# Fitting a helical minibinder to a spore coat protein U/FanG domain

A proline, with its side chain curled back onto its own backbone, juts from a loop among the valines and threonines of our binding site. The site belongs to a spore coat protein U/FanG domain-containing protein from Paracoccaceae, and the binder is a 73-residue miniprotein that meets it with two helices. Every structure and binding outcome here comes from computation, not experiment.

Target sequence: MNRLQCLSLVAFVASAPVALHAAEVASTNLSVTATVLDSCVVTAPTGLVFASVNAGAATNQSVQGSVAVVCTAAKSSVSVKMEGGDNAAMGKRYMKNTSNDLLPYVITSDAAHTSAVAIDGALYTGPLNAVSPNVFPVYGQVPAGSYAAGVYTDTVRVTLNY

Starting binder: SKKREKIQKAFMELLEQFMEYYKNLFKEARENGGDEELFEMIREQMEEQAEEFLAKYLQLMKAVEEEEEEEEQ

Backbone model:
């Protein structure tokens, strides 16, 4: 649980004497203390779930979910990053069933699956609006292949960097 | 405060998306002949996400409260 504290020390500095125009006659240290009163939270109001994976499927299988960010103040540049998940190996993401079979999948930022989100890569880079929800679609794809039957899951941590 | 109200509205919109998503997910699982293992997994995911959703809401509302307290100085 994050707490923000604000200390404001701004106004008194503006009265510094102008008499020190050409050479230093006096000096002082300005102690600058600022607490930035902004917070963001990242949540996933929808996830990525492959409700049915066809063993021996000849075509790719795809799902859609979303990530949302709500901030108390606007951000001019942030990165929404996605980790490798619980079953990552050799730079690839996998889901796992109750029999410990692994199912490879990729995460993409687009419905056409042309922009992969690598492990620790960005789902989104850009600004965030204050107070309104910032919602980013996220897509999962299982490549065509022959897979053991079962329900496959993975959990991917999403982080916000700014 | 107006910021508090806007953030509450933002989370209500996200809550609506959450509810619609899981409603459709259960519907899809049923229509595709999902078994008890699948329904259990979806239910567990929904419960975990609901807990996290509430925690994130409370975290941000607490941050807004602290901002408003500092502004009263």
């Amino acid at each position: 649980m994050n707490r923000l504290q604000c200390l404001s020390l701004v106004a008194f500095v503006a009265s510094a004497p102008v008499a020190l125009h050409a050479a230093e006659v006096a000096s002082t240290n300005l102690s600058v203390t600022a607490t930035v009163l902004d917070s963001c939270v990242v949540t996933a109001p929808t996830g990525l779930v492959f409700a049915s994976v066809n063993a021996g499927a000849a075509t790719n299988q795809s799902v859609q979910g979303s990530v949302a960010v709500v901030c108390t103040a606007a951000k001019s540049s942030v990165s929404v990053k996605m980790e490798g998940g619980d079953n990552a190996a050799m730079g690839k993401r996998y889901m796992k069933n109750t029999s410990n079979d692994l199912l490879p999948y990729v995460i993409t930022s687009d419905a056409a699956h042309t922009s992969a989100v690598a492990i620790d890569g960005a789902l989104y880079t850009g600004p965030l609006n204050a107070v309104s929800p910032n919602v980013f679609p996220v897509y999962g794809q299982v490549p065509a292949g022959s897979y053991a039957a079962g329900v496959y899951t993975d959990t991917v941590r999403v982080t916000l960097n700014y | 405060s107006k910021k508090r109200e806007k953030i509450q509205k933002a989370f209500m919109e996200l809550l609506e998306q959450f509810m619609e998503y899981y409603k459709n997910l259960f519907k899809e699982a049923r229509e595709n002949g999902g078994d008890e293992e699948l329904f259990e997994m979806i239910r567990e995911q929904m419960e975990e996400q609901a807990e996290e959703f509430l925690a994130k809401y409370l975290q941000l509302m607490k941050a807004v409260e602290e901002e408003e307290e500092e502004e009263e100085q």

Each variant is compared with the parent sequence, the best design up to that point. Swaps are always in the binder.

## 1. Ala63 to Val

Ala63, on helix 2, only grazes target Ser39. Swapping it for Val is computed to be favorable, and the variant becomes the parent sequence.

Val63 lightly touches target Asp38, Ser39 and Thr72, while binder Leu60 stops packing on target Ser39 and binder Glu67 on target Leu37. The branched side chain may fill this edge a little better, though such light contacts are thin evidence.

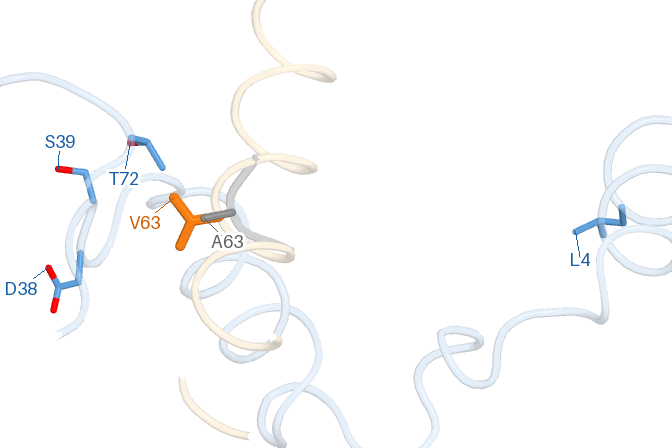
Ala63 to Val beside target Asp38, Ser39 and Thr72, with the old side chain gray, the new one orange and target residues blue. Dashes in these pictures mark polar contacts in a single prediction; some don't hold up in repeat predictions, and the text doesn't count them.

## 2. Gln17 to Met, Phe53 to Ile

Gln17, on helix 1, skims target Pro45, Thr46, Ser66 and Val135. Phe53, on helix 2, packs against target Thr43. Together the swaps are expected to enhance affinity, and both are kept.

Met17 settles onto target Pro45 and Val135, whereas Ile53 only brushes target Thr43, Ala44 and Pro45. A flexible, nonpolar chain plausibly suits proline and valine better than an amide does, but either swap could supply the gain.

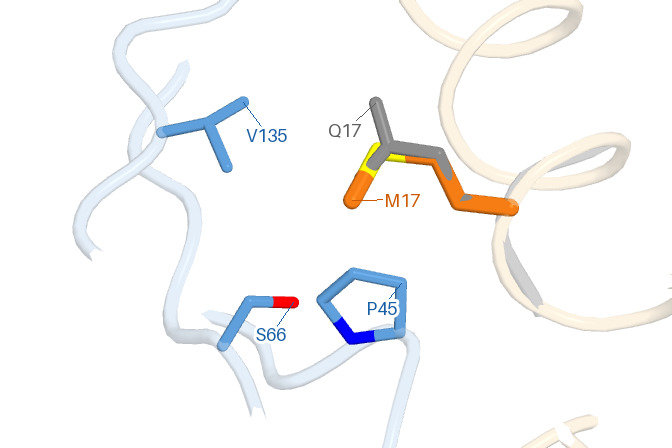
Gln17 to Met, with target Pro45, Ser66 and Val135.

## 3. Glu67 to Gln

Glu67, late in helix 2, makes glancing contact with target Val36 and Thr72. The Gln variant is expected to be a weaker binder and is set aside.

Gln67 forms a hydrogen bond to target Thr72, but binder Met17 loses its packing on target Pro45, as does binder Tyr21 on target Gly47. Those distant losses, or the missing charge, may outweigh the new bond.

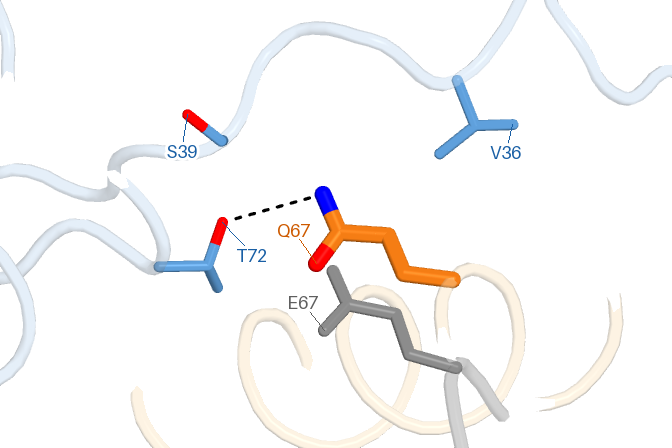
Glu67 to Gln, with target Val36, Ser39 and Thr72.

## 4. Leu25 to Lys, Gln49 to Ala

Leu25, on helix 1, rests on target Val49. Gln49, on helix 2, hydrogen-bonds to target Thr43 and the backbone of target Ala44, on which it also packs. The pair of swaps is computed to be favorable and enters the parent sequence.

Lys25 still packs on target Val49 and adds a bond to its backbone, as lysine's hydrocarbon stem and amine tip allow. Ala49 has no steady contact, and binder Met17 eases off target Pro45. However, binder Tyr21 gains bonds to the backbone of target Val49 and Gln64, and binder Asn32 packs on target Ser52. The richer backbone bonding probably more than repays the losses.

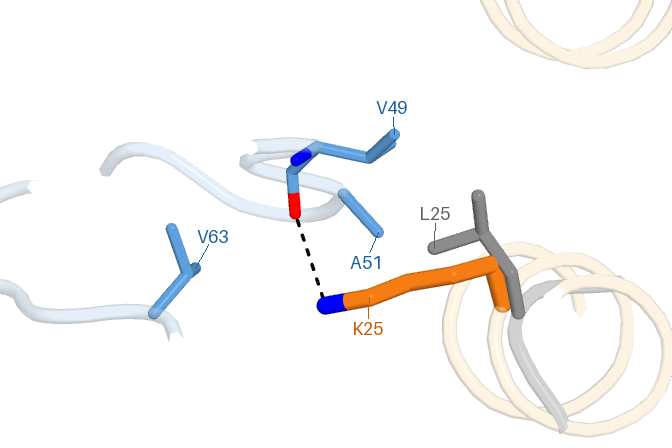
Leu25 to Lys, with target Val49, Ala51 and Val63.

## 5. Ile42 to Leu, Ala49 to Ser

On helix 2, Ile42 just reaches target Val49, and Ala49 has no lasting partner. These swaps are expected to leave affinity essentially unchanged, so the parent sequence stays.

Leu42 touches as lightly as Ile did. Ser49 bonds to the backbone of target Ala44, while binder Asn32 stops packing on target Ser52. A hydrogen bond from position 49 seems to offer little, perhaps because it merely replaces one to water.

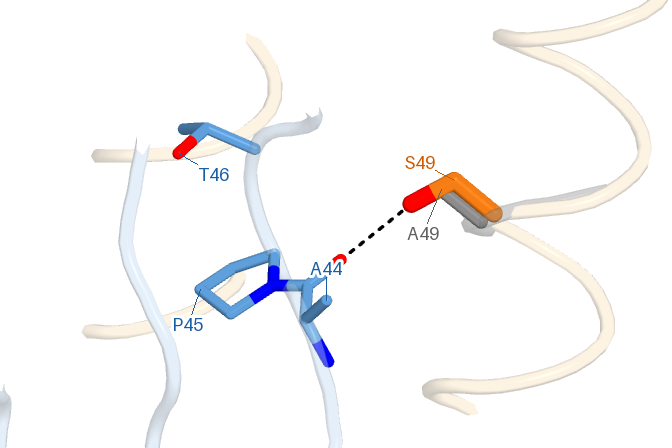
Ala49 to Ser, with target Ala44, Pro45 and Thr46.

## 6. Gln59 to Met, Leu60 to Met

Gln59 lies against target Val41, and its helix 2 neighbor Leu60 packs among target Cys40, Val41, Val70 and Thr72. The double swap is expected to reduce affinity and is dropped.

Both methionines keep their predecessors' partners. Binder Lys56 gains a bond to the backbone of target Val42, and binder Lys3 loses its packing on target Val131. The contacts do not clearly explain the result, although methionine's flexibility may make it costlier to hold in place.

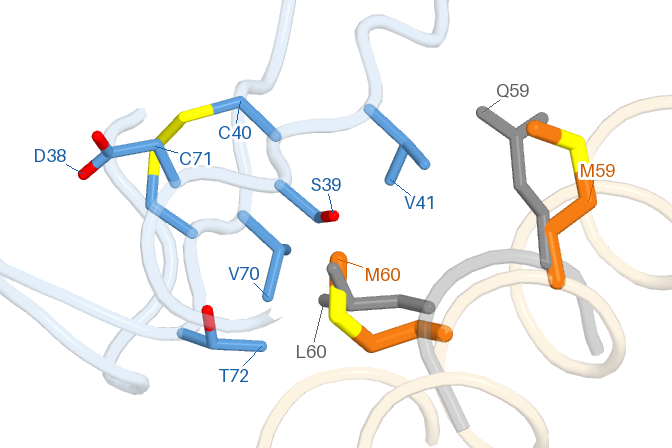
Gln59 to Met and Leu60 to Met, with target Cys40, Val41, Val70 and Thr72.

## 7. Glu52 to Gln, Leu60 to Trp

Glu52, on helix 2, packs on target Thr43 and bonds to the backbone of target Ala44. Leu60 occupies the patch around target Val41 and Val70. This variant is computed to be strongly unfavorable and is discarded.

No reliable bound arrangement emerges. Tryptophan is probably too bulky for the space leucine fills, though removing the charge at position 52 may contribute.

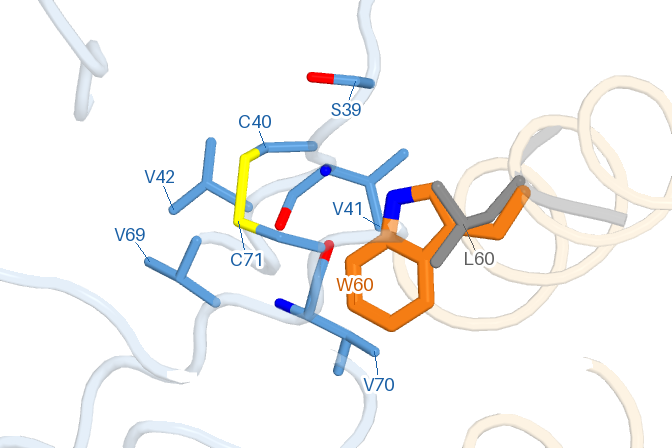
Leu60 to Trp, overlaid on the parent's pose, with target Cys40, Val41 and Val70.

## 8. Tyr21 to Ile, Ala29 to Val, Leu38 to Gln, Val64 to Arg

Tyr21 packs on target Gly47 and Val49 and bonds to their backbone and that of target Gln64. Ala29 grazes target Ala51, Leu38 packs on target Ala51 and Val151, and Val64 leans on target Thr72. With all four swaps, the design is expected to be a far weaker binder, and none is kept.

The model cannot place this variant with confidence. Isoleucine lacks tyrosine's reach and hydroxyl, making position 21 a natural suspect, but the other swaps, including the long, charged Arg64, could share the blame.

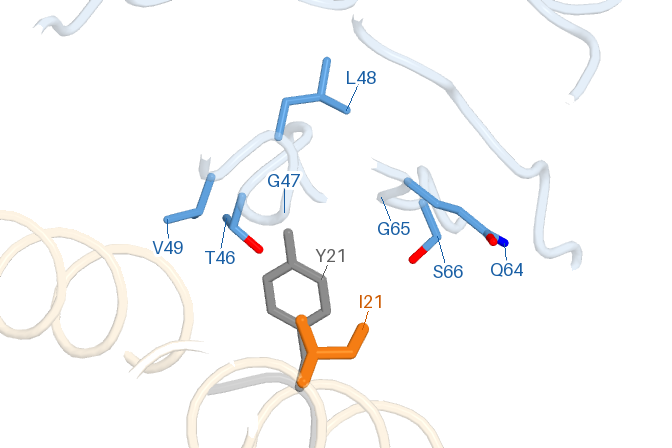
Tyr21 to Ile, overlaid on the parent's pose, with target Gly47, Val49 and Gln64.

## 9. Glu28 to Met, Glu67 to Asp

Glu28, on helix 1, packs against target Ala51. In the current parent sequence, Glu67 both packs on and hydrogen-bonds to target Thr72. The swaps are expected to reduce affinity sharply and are not retained.

Met28 finds no steady partner, and Asp67 only skims target Val36 and Leu37. Binder Lys3 and Asn32 also lose their packing. Aspartate keeps the charge but may be too short for target Thr72. Taken with the Gln variant, this suggests that both length and charge matter at position 67.

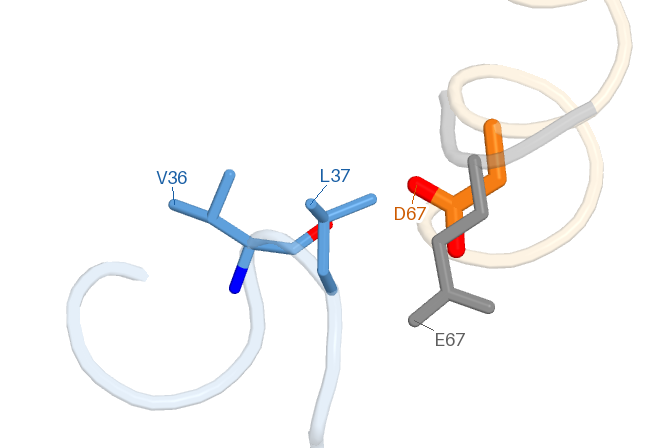
Glu67 to Asp, with the parent overlaid on the variant's pose, beside target Val36 and Leu37.

## 10. Phe11 to Tyr, Glu37 to Leu

Phe11, on helix 1, covers target Val70, and Glu37, on helix 2, packs on target Val151. The combination is computed to be highly unfavorable, leaving the parent sequence in place.

Tyr11 stays on target Val70 and adds a bond to target Thr43, while Leu37 hardly reaches target Val151. Binder Tyr21 loses its bond to target Gln64, and binder Lys3 and Asn32 lose packing. Accommodating the extra hydroxyl may shift the whole binder, though the two swaps cannot be separated.

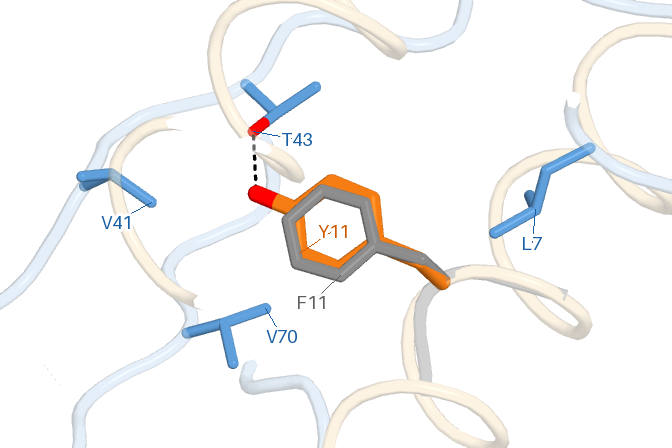
Phe11 to Tyr, with the parent overlaid on the variant's pose, beside target Val41, Thr43 and Val70.

## 11. Leu14 to Glu, Ile42 to Thr

Leu14, on helix 1, sits against target Ala68 and Pro133, while Ile42 brushes target Val49. A much weaker binder is expected from these swaps, and both are rejected.

The predicted complex is too uncertain to read contacts from. A carboxylate pressed against alanine and proline would shed water without gaining a partner, a likely source of the penalty. Thr42 might also destabilize helix 2.

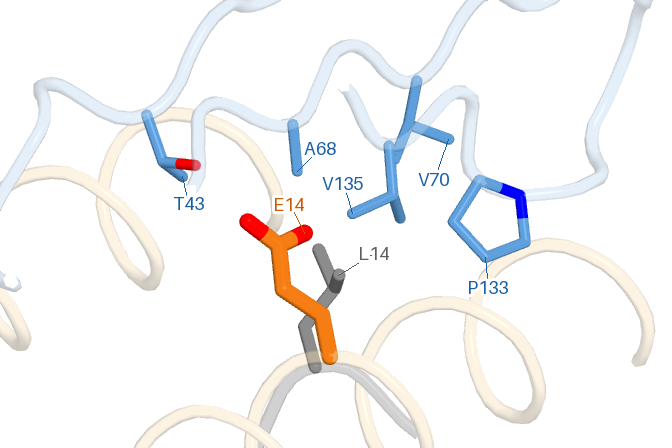
Leu14 to Glu, overlaid on the parent's pose, with target Ala68, Val70 and Pro133.

## 12. Leu60 to Val

Leu60 spans target Cys40, Val41, Val70 and Thr72. On its own, the swap to Val is computed to be unfavorable, so Leu remains.

Val60 retains only target Val41. Binder Glu67 stops packing on target Thr72, although binder Glu66 picks up target Leu37. Valine appears too short for this patch. Since the Met and Trp variants also fall behind, leucine's size and shape probably matter as well as its hydrophobicity.

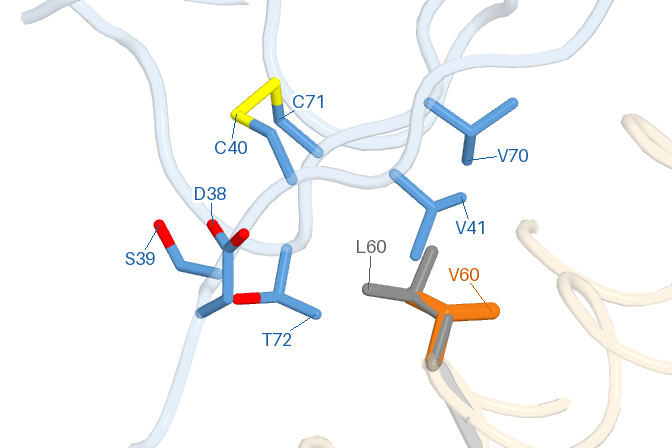
Leu60 to Val, with target Cys40, Val41, Val70 and Thr72.

## 13. Ile7 to Val, Leu14 to Thr

On helix 1, Ile7 packs on target Val131, and Leu14 on target Ala68 and Pro133. Shortening both is expected to reduce affinity greatly, and the variant is abandoned.

No dependable docking is found. Smaller side chains would leave gaps along this nonpolar stretch. Both Glu and Thr bring polarity to position 14, suggesting that it needs a hydrophobe, although neither is tested alone.

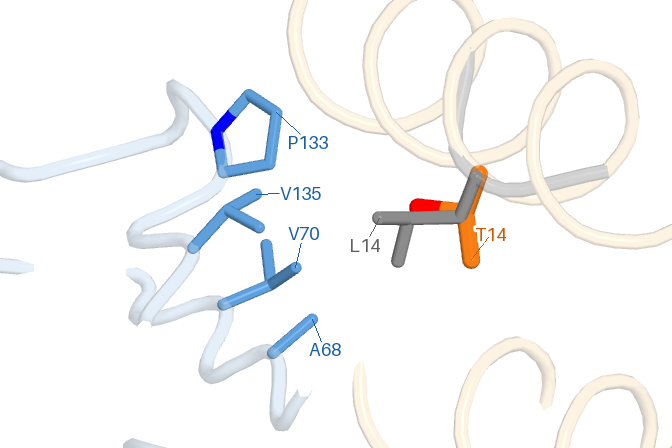
Leu14 to Thr, overlaid on the parent's pose, with target Ala68, Pro133 and Val135.

## 14. Glu13 to Arg, Ala29 to Tyr, Asn32 to Gln, Glu37 to Tyr

Glu13 packs on target Pro133, and Ala29 grazes target Ala51. Asn32 packs on and bonds to target Ser52, and Glu37 lies against target Val151. The set is computed to be unfavorable and goes no further.

Arg13 keeps target Pro133, and Tyr37 packs on target Thr98 as well as Val151. Tyr29 has no stable contact, and Gln32 only brushes target Ala51 and Ser52. Added bulk at the rim seems to buy little, but the contacts single out no culprit.

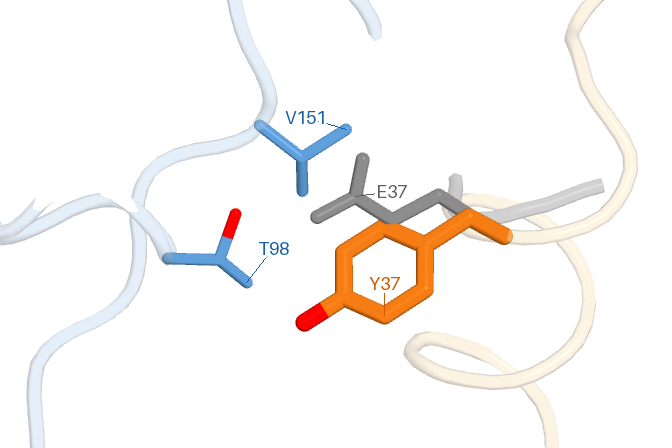
Glu37 to Tyr, with target Thr98 and Val151.

## 15. Met17 to Ser, Lys62 to Ser

Met17 packs on target Val135, whereas Lys62, on helix 2, has no steady contact with the target. The variant is expected to be a weaker binder, so the parent sequence stands.

Ser17 merely grazes target Thr46, Ser62 remains out of contact, and binder Glu67 loses its packing on target Thr72. In line with the earlier gain when Met replaced Gln, position 17 seems to prefer a long nonpolar chain. Serine's low helix propensity may add to the cost.

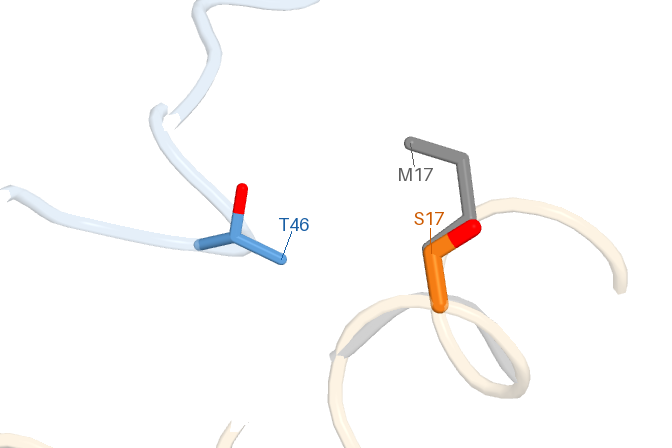
Met17 to Ser, with the parent overlaid on the variant's pose, beside target Thr46.

## 16. Asn32 to Ala, Leu38 to Gln, Glu52 to Asp, Leu58 to Glu

Asn32 bonds to and packs on target Ser52, and Leu38 packs on target Ala51 and Val151. Glu52 rests on target Thr43 and bonds to the backbone of target Ala44, while Leu58 has no steady target contact. Together the swaps are expected to enhance affinity, and all four are carried forward.

Ala32 and Gln38 touch their old partners only lightly, and Glu58 stays out of contact. Asp52 hydrogen-bonds to target Thr43, and binder Lys56 gains a bond to the backbone of target Val42. Closer polar pairing along this strand may account for the gain, though no swap is isolated. Gln38 is evidently tolerated here, which points toward the other swaps in variant 8.

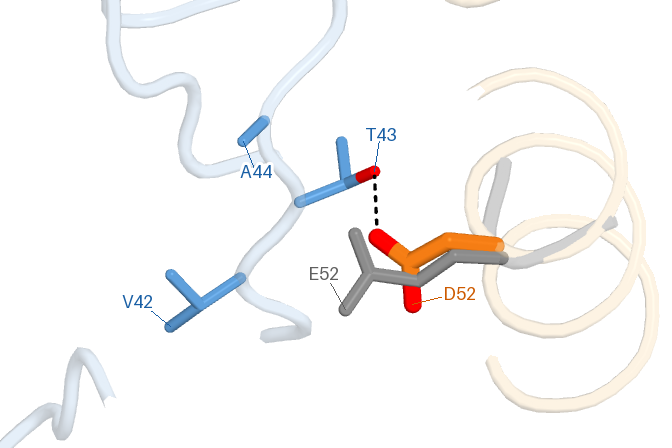
Glu52 to Asp, with target Val42, Thr43 and Ala44.

## 17. Lys3 to Arg, Met41 to Asn

Lys3, at the start of helix 1, bonds to the backbone of target Thr72. Met41, on helix 2, packs on target Val151. These swaps are computed to be unfavorable and are not adopted.

Arg3 only skims target Thr72 and Val131, and binder Glu67 stops packing on target Thr72. Asn41 still meets target Val151, but with a shorter, polar side chain. A looser hold on the threonine and a poorer match to the valine are both plausible causes.

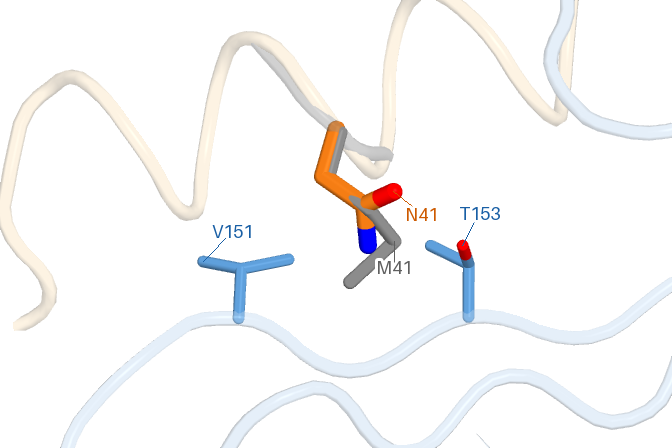
Met41 to Asn, with the parent overlaid on the variant's pose, beside target Val151 and Thr153.

## What the predictions favor

Variant 16 is the best design overall. It is expected to be a far stronger binder than the starting sequence, and its interface is modelled with confidence. It differs from the start at Met17, Lys25, Ala32, Gln38, Ala49, Asp52, Ile53, Glu58 and Val63.

Final binder: SKKREKIQKAFMELLEMFMEYYKNKFKEAREAGGDEEQFEMIREQMEEAAEDILAKYEQLMKVVEEEEEEEEQ

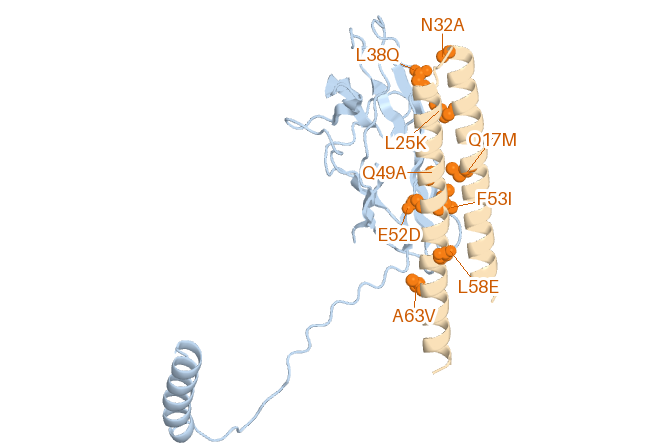
The whole final complex, with the target pale blue, the binder pale orange and side chains that differ from the start as orange spheres.

The predictions favor well-fitted nonpolar side chains across the middle of the site. On binder helix 1, Ile7 meets target Val131, Phe11 meets target Val70, and Leu14 lies against target Pro45, Ala68 and Pro133. Binder Met17 and Phe18 extend this stripe to target Val135 and Pro45, respectively. On helix 2, Leu60 fits among target Cys40, Val41, Val70 and Thr72, and Met41 covers target Val151.

Around that core, the predictions favor side chains that can hydrogen-bond, often while packing. Binder Tyr21, Tyr22 and Lys25 engage the backbone of the target loop from Gly47 to Val49. Binder Asp52 and Lys56 bond to target Thr43 and Val42, respectively, while binder Lys3 and Glu67 both hold target Thr72.

The swaps to avoid, judged mostly from variants with several changes, are polar residues at binder positions 14 and 17, removal of the tyrosine at 21, a hydroxyl on Phe11, a smaller or bulkier residue at 60, and a shorter or neutral one at 67. An added hydrogen bond is not in itself a predicted gain, and it appears most useful when the surrounding packing stays intact.